Client: What surface of the target does this nanobody cover?

Consultant: A patch of strands and loops on elongation factor 1-beta from a Thermoproteota archaeon, where hydrophobic side chains lie beside a few acidic ones. Every structure and outcome here is computed, with no binding measured.

Client: The target sequence, possibly just one domain, is: MGKVIVVAKVLPSDLSINLENLYQEVKSNLPENIELKGYKIEPVAFGLNSLKLFFAIPDNLEGGTSKIEEFLMKIKGIEQVEIEFISLL

The starting nanobody is: QVQLVESGGGLVQAGDSLTLSCAASGRGFSRYDMGWFRQHPGKEREFVASILSIGGLTYYADSVKGRFTISRDDVKNMVYLQMNSLKPEDTAVYYCAAHIKEIEGGSLVTYEYWGQGTQVTVSS

Here is the predicted structure of the unmutated complex.
């Protein structure tokens, strides 16, 4: 019945990837039962930035955070996904 | 903190290969994101390649993709730049760089360290 906040850190495949466009691609293709609450773009190193995505999912969602990872890895331009934080709402 | 010393530069002909090395001294090398930059005569320093501490992900400037490969050895505290199919346009001073973020007093602080550079000259 409750919801879980999941923070995912996304690294692009190339420095030329526009992370705002990547966010819009994620937003437009969300699977059922996964809600996108927001995002941040944060510097990493040497001009590389990460895209942090804040998802809300039901606490009983089959697959849990693996469903988020599988979804994100299907999006062109995403090289790596790391689940950073999981918290109950 | 870390100190960085580059080596392996020199004079080569177009089409040749060259390997640059960067020796890092200091503790915690495996936590640093590492990179190579270069500075052409009369120009600002430009990014060449980087290799992240976590995941070992690599990134390249478009001008060197497919020709240059960055790698690291966390046991020997070394970073390498393999440069293949060298062109006269690759002539520059090459710098090794280290980047780390630390939490100090509740704030994220960035540290960057640079070597003194090694000259690469590619003749036609």
């Amino acid at each position: 019945m409750g919801k879980v906040i999941v923070v995912a850190k996304v690294l692009p495949s190339d420095l030329s990837i526009n992370l705002e466009n990547l966010y819009q691609e994620v937003k437009s293709n969300l699977p059922e039962n996964i809600e996108l609450k927001g995002y941040k773009i944060e510097p990493v190193a040497f001009g590389l930035n990460s895209l942090k995505l804040f998802f809300a999912i039901p606490d009983n969602l089959e697959g849990g955070t693996s469903k988020i990872e599988e979804f994100l890895m299907k999006i062109k331009g995403i090289e790596q996904v790391e689940i950073e934080f999981i918290s109950l709402l | 903190q870390v100190q960085l010393v580059e080596s392996g530069g020199g004079l080569v002909q177009a089409g040749d290969s060259l390997t640059l090395s960067c020796a890092a001294s200091g503790r915690g090398f495996s936590r640093y994101d590492m990179g190579w930059f270069r500075q052409h005569p009369g120009k600002e320093r430009e990014f060449v390649a980087s290799i992240l501490s976590i995941g070992g992900l690599t990134y390249y400037a478009d001008s060197v993709k497919g020709r240059f490969t960055i790698s690291r050895d966390d046991v020997k505290n070394m970073v390498y730049l393999q440069m293949n199919s060298l062109k006269p346009e690759d002539t520059a001073v090459y710098y090794c760089a280290a980047h780390i973020k630390e939490i100090e007093g509740g704030s994220l602080v960035t540290y960057e360290y640079w070597g003194q550079g090694t000259q690469v000259t590619v003749s036609s």

Consultant: Numbering runs sequentially along each chain, without an antibody scheme. Each step is compared with the running best, initially that starting sequence.

Client: Take the binder's Lys101 to Val, in CDR3. The lysine hydrogen-bonds to the backbone of target Pro43 and lies against Val44.

Consultant: The calculation strongly disfavors it, and no reliable binding pose emerges. Valine is short and lacks a side-chain donor, so it probably cannot replace that link to Pro43.

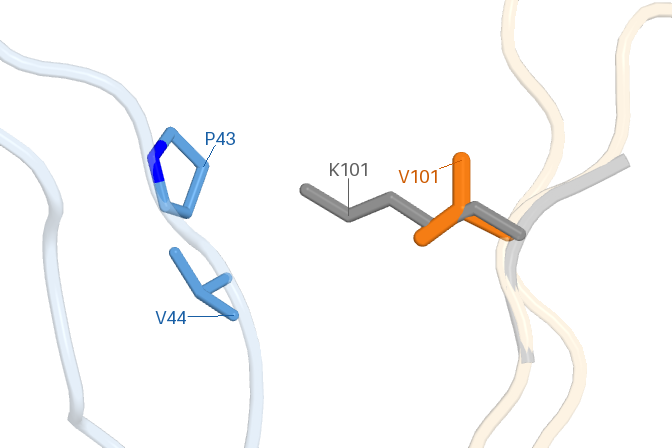
Lys101 to Val, overlaid on the earlier pose by target Pro43 and Val44, with the old side chain gray, the new one orange and target residues blue. Throughout, dashed lines are the polar contacts of just the one model drawn; a bond that most other predictions lack is treated as absent in the text.

Client: What about Glu112 to Ile, also in CDR3? The glutamate only grazes target Phe46.

Consultant: This is expected to be a much weaker binder, with no dependable placement on the target. So marginal a contact doesn't explain the loss; perhaps the glutamate supports the loop's shape.

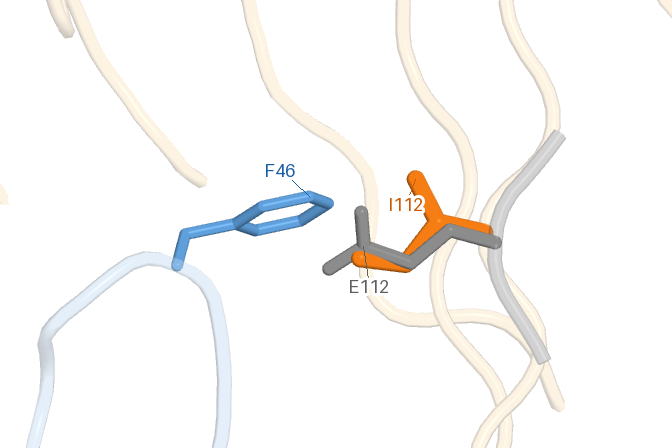
Glu112 to Ile near target Phe46.

Client: In CDR2, Tyr59 hydrogen-bonds to the backbone of target Pro12 and rests against Asp14, Leu15 and Leu48. How does Tyr59 to Phe fare?

Consultant: It is heavily disfavored by the calculation, which leaves the pose uncertain. Phenylalanine keeps the ring and lacks only the hydroxyl, suggesting that the bond to Pro12 matters.

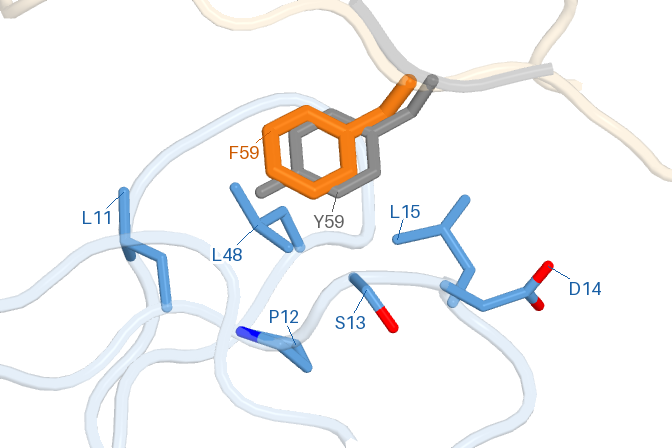
Tyr59 to Phe among target Pro12, Asp14, Leu15 and Leu48.

Client: And Tyr59 to Lys, replacing those same contacts with a positive side chain near target Asp14?

Consultant: A far weaker binder is expected, again without a trustworthy pose. Lysine can donate hydrogen bonds, but its flexible chain is probably a poor substitute for a ring against the leucines.

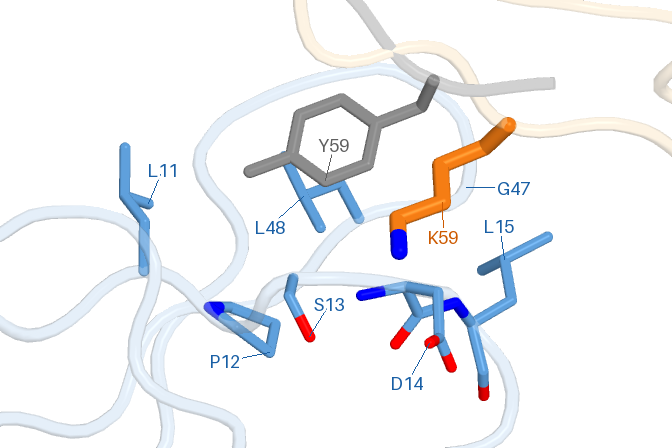
Tyr59 to Lys near target Pro12, Asp14, Leu15 and Leu48.

Client: Next is Gly55 to Lys in CDR2, where the glycine hardly reaches target Gln80.

Consultant: The calculation favors this, making it the running best. Lys55 lies against Gln80, as the binder's Ile54 now does, while its Leu57 loses contact with target Leu11. The longer side chain probably adds useful contact surface. Its charge may suit nearby Glu79 and Glu82, though no salt bridge appears.

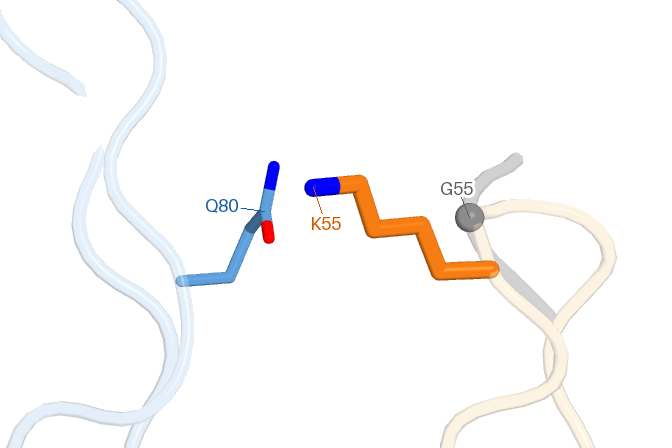
Gly55 to Lys beside target Gln80.

Client: With Lys55 in place, what does Leu57 to Ile do? That CDR2 leucine touches target Glu79 and Gln80.

Consultant: It is expected to be a stronger binder and becomes the running best. Isoleucine touches the same residues, and the binder's Ile54 loses its Gln80 contact. That doesn't explain the gain, although branching closer to the backbone may steady this stretch of CDR2.

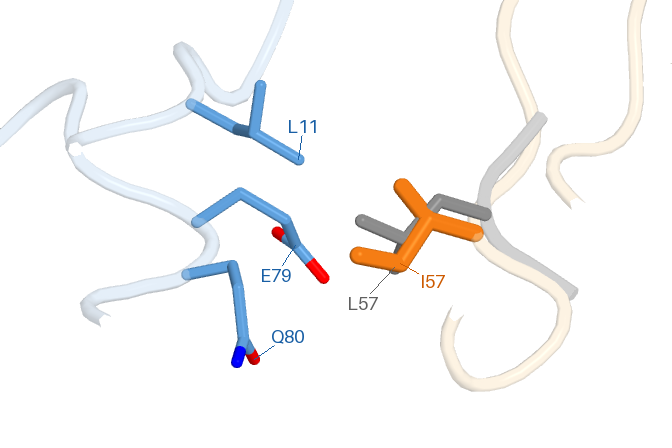
Leu57 to Ile with target Leu11, Glu79 and Gln80.

Client: Then Ser50 to Met, in CDR2? The serine only brushes target Phe46.

Consultant: This mutation is favored by the calculation and joins Lys55 and Ile57 in the running best. Methionine reaches target Leu15, Phe46 and Leu48, while the binder's Phe47 gives up its contact with Phe46. A flexible, nonpolar chain plausibly fills a hydrophobic space that serine leaves open.

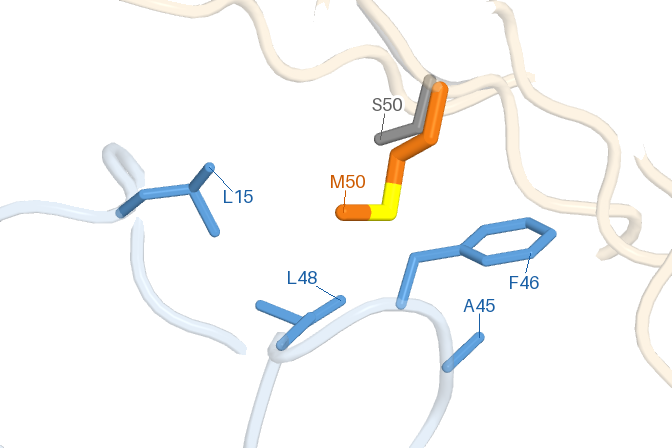
Ser50 to Met among target Leu15, Ala45, Phe46 and Leu48.

Client: Gly35 in CDR1 also has just a faint contact with target Phe46. What happens with Gly35 to Ala?

Consultant: Predicted binding is about the same, so the running best keeps glycine. The added methyl meets Phe46, apparently fitting without much benefit.

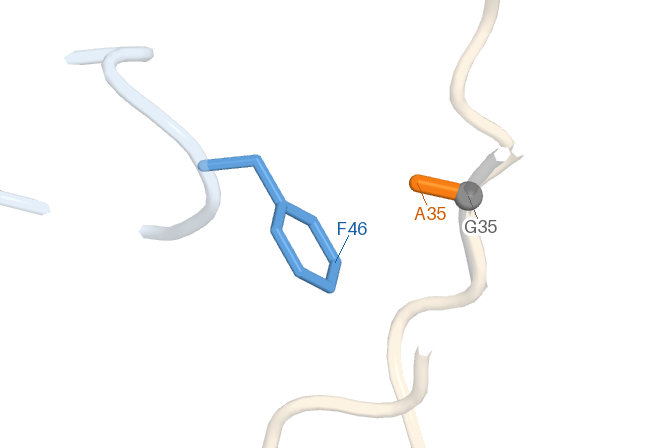
Gly35 to Ala beside target Phe46.

Client: Consider Asp33 to Tyr, in CDR1. The aspartate sits against target Ala45.

Consultant: Expect a weaker binder. Tyrosine touches both Val44 and Ala45, but the binder's Lys101 loses its hydrogen bond to Pro43. The bulky ring may disturb that link, at a cost greater than the added contact repays.

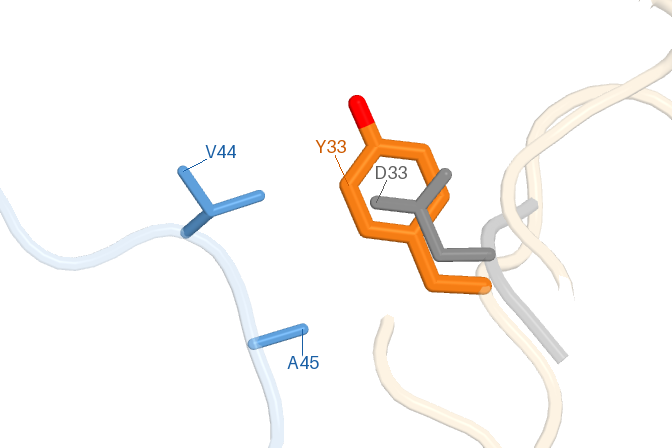
Asp33 to Tyr by target Val44 and Ala45.

Client: How about Asp33 to Thr, at that same contact with Ala45?

Consultant: The calculation has no real preference, and aspartate stays. Threonine touches target Ala45 and Phe46, with Lys101's bond intact. A negative charge seems unnecessary here.

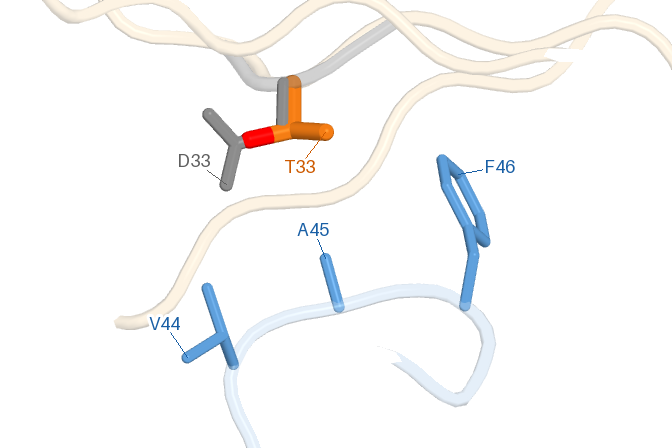
Asp33 to Thr near target Val44, Ala45 and Phe46.

Client: Suppose we take Tyr59 to Arg. The tyrosine still bonds to target Pro12 and touches Asp14, Leu15 and Leu48.

Consultant: That is sharply disfavored by the calculation. Arginine keeps the Pro12 bond and forms a salt bridge with target Glu79, but loses the ring's other contacts. The binder's Leu52 also shifts from target Leu48 to Val44. Together with the phenylalanine result, this suggests the position needs both the hydrogen bond and the ring.

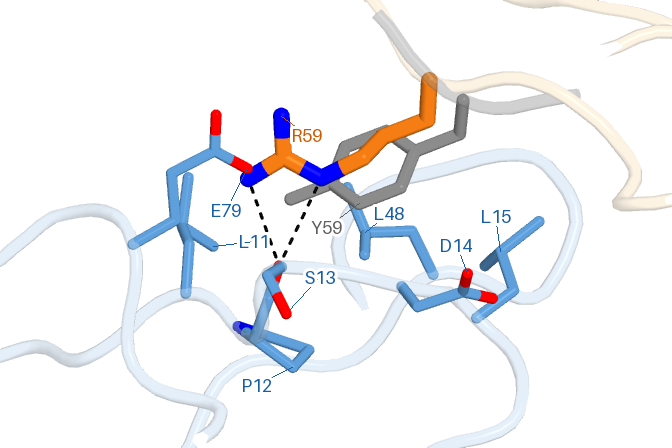
Tyr59 to Arg with target Pro12, Asp14, Leu15, Leu48 and Glu79.

Client: What of Gly35 to Arg, where glycine scarcely meets target Phe46?

Consultant: The expectation is a much weaker binder, and no convincing pose is found. A long, charged side chain probably cannot fit beside Phe46.

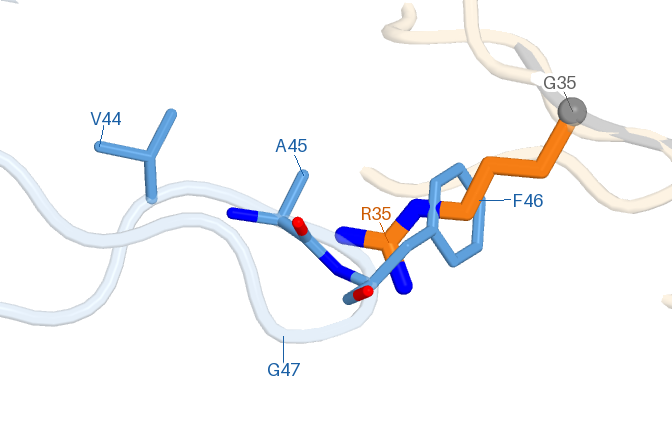
Gly35 to Arg, overlaid on the earlier pose near target Val44, Ala45, Phe46 and Gly47.

Client: And Tyr59 to Ser, putting a smaller hydroxyl-bearing residue where tyrosine meets target Pro12, Asp14, Leu15 and Leu48?

Consultant: The calculation disfavors it by a wide margin and cannot place the binder with confidence. Serine is probably too short to reach Pro12 or cover the leucines.

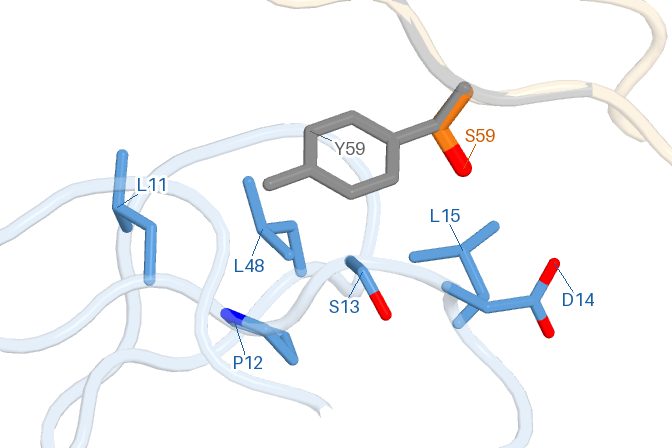
Tyr59 to Ser, overlaid on the earlier pose by target Pro12, Asp14, Leu15 and Leu48.

Client: Ala97 in CDR3 lies against target Phe46. How does Ala97 to Leu compare?

Consultant: It is expected to be a weaker binder. Leucine still touches Phe46 but gains no new partner. Alanine may already fill the space, so extra bulk would crowd the ring.

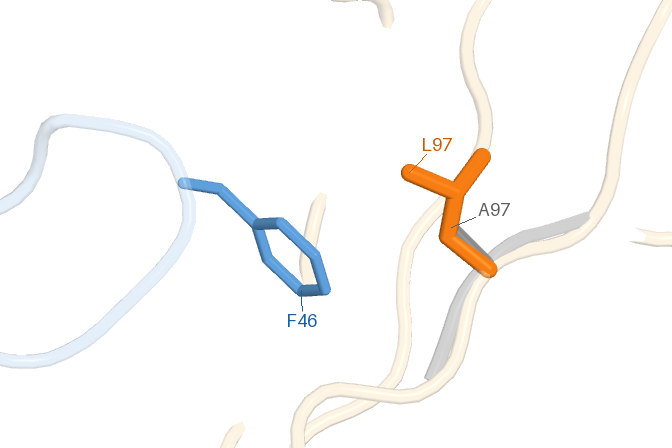
Ala97 to Leu beside target Phe46.

Client: Now His99 to Pro, in CDR3. The histidine contacts target Ala45 and Phe46.

Consultant: This one is strongly disfavored by the calculation. Proline keeps both contacts, but the binder's Lys101 loses its bond to Pro43. Proline restricts the backbone and has no amide hydrogen, so it may reshape the loop that positions the lysine.

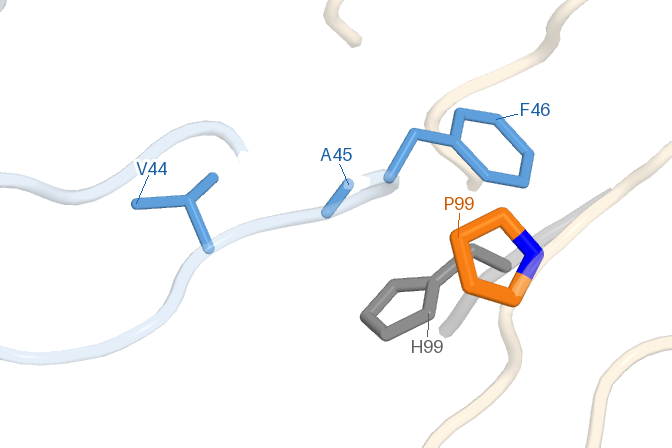
His99 to Pro near target Val44, Ala45 and Phe46.

Client: What about Ile103 to Trp? That CDR3 isoleucine has no consistent contact with the target.

Consultant: Expected binding is essentially unchanged, and isoleucine remains. Tryptophan makes no lasting contact either, so its larger surface presumably goes unused.

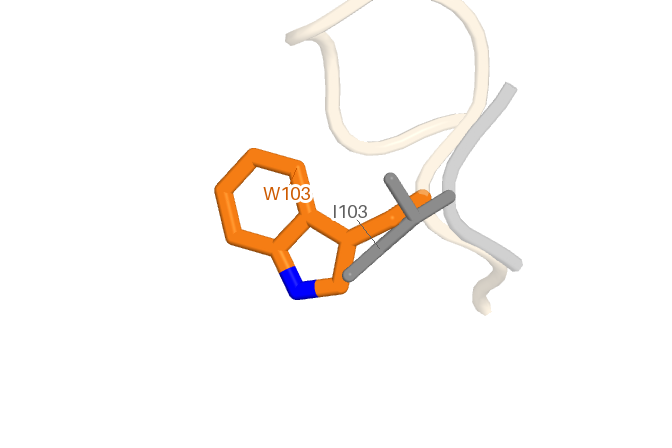
Ile103 to Trp, with no target residue close enough to draw.

Client: How does Gly35 to Ser do, at the glycine's glancing contact with target Phe46?

Consultant: A far weaker binder is expected. Serine touches Phe46, and the binder's Met50 trades target Leu15 for Ala45. Since alanine is tolerated, the hydroxyl is the likely trouble: it may be poorly satisfied in this hydrophobic spot and may displace the methionine.

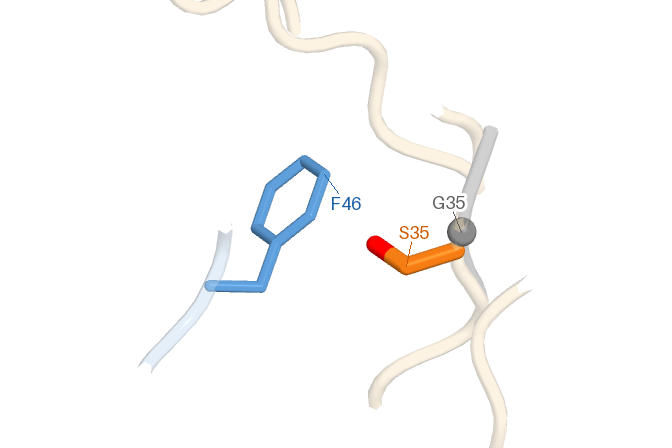
Gly35 to Ser next to target Phe46.

Client: And Asp33 to Glu, lengthening the side chain that rests on target Ala45?

Consultant: The calculation neither favors nor disfavors it appreciably, so aspartate is retained. Glutamate keeps the Ala45 contact. The position seems to accept modest polar side chains more readily than a bulky ring.

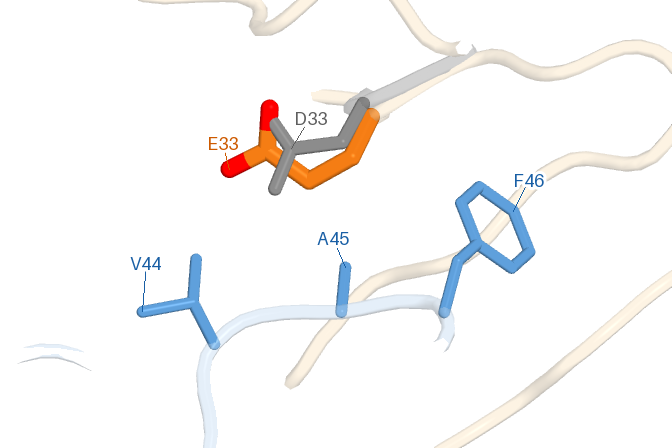
Asp33 to Glu near target Val44, Ala45 and Phe46.

Client: Which design is best overall?

Consultant: The one combining Ser50 to Met, Gly55 to Lys and Leu57 to Ile, all in CDR2. It has a confidently modelled interface and is expected to be a much stronger binder than the start.

Its sequence is: QVQLVESGGGLVQAGDSLTLSCAASGRGFSRYDMGWFRQHPGKEREFVAMILSIKGITYYADSVKGRFTISRDDVKNMVYLQMNSLKPEDTAVYYCAAHIKEIEGGSLVTYEYWGQGTQVTVSS

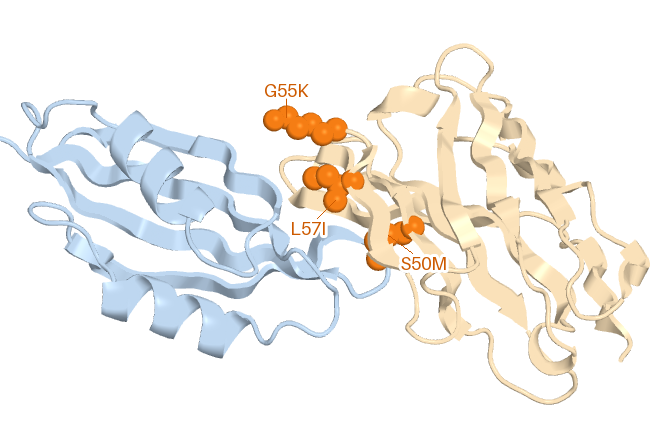
The whole final complex, with the target pale blue, the binder pale orange and side chains that differ from the start as orange spheres.

Client: So what does this target want from a binder?

Consultant: The predictions favor a close, largely nonpolar fit around target Phe46, supplied by the binder's Phe37, Met50, Ala97 and His99. Met50 also covers target Leu15 and Leu48, helped by the binder's Phe47 and Leu52 respectively. Position 50 benefits from a longer hydrophobic chain, whereas 35 does best with glycine or alanine and 97 prefers alanine to leucine.

They also favor hydrogen bonds to the target's backbone: Tyr59 to Pro12, with its ring against the leucines, and Lys101 to Pro43. Beside target Gln80, they prefer lysine at 55 and isoleucine at 57. The binder's Lys65 forms a salt bridge with target Asp14, though no step tests its value.

The predictions argue against replacing Tyr59 or Lys101, putting serine or arginine at 35, and swapping Glu112 for isoleucine. They also discourage tyrosine at 33 and proline at 99, which keep their local contacts while the bond to Pro43 disappears.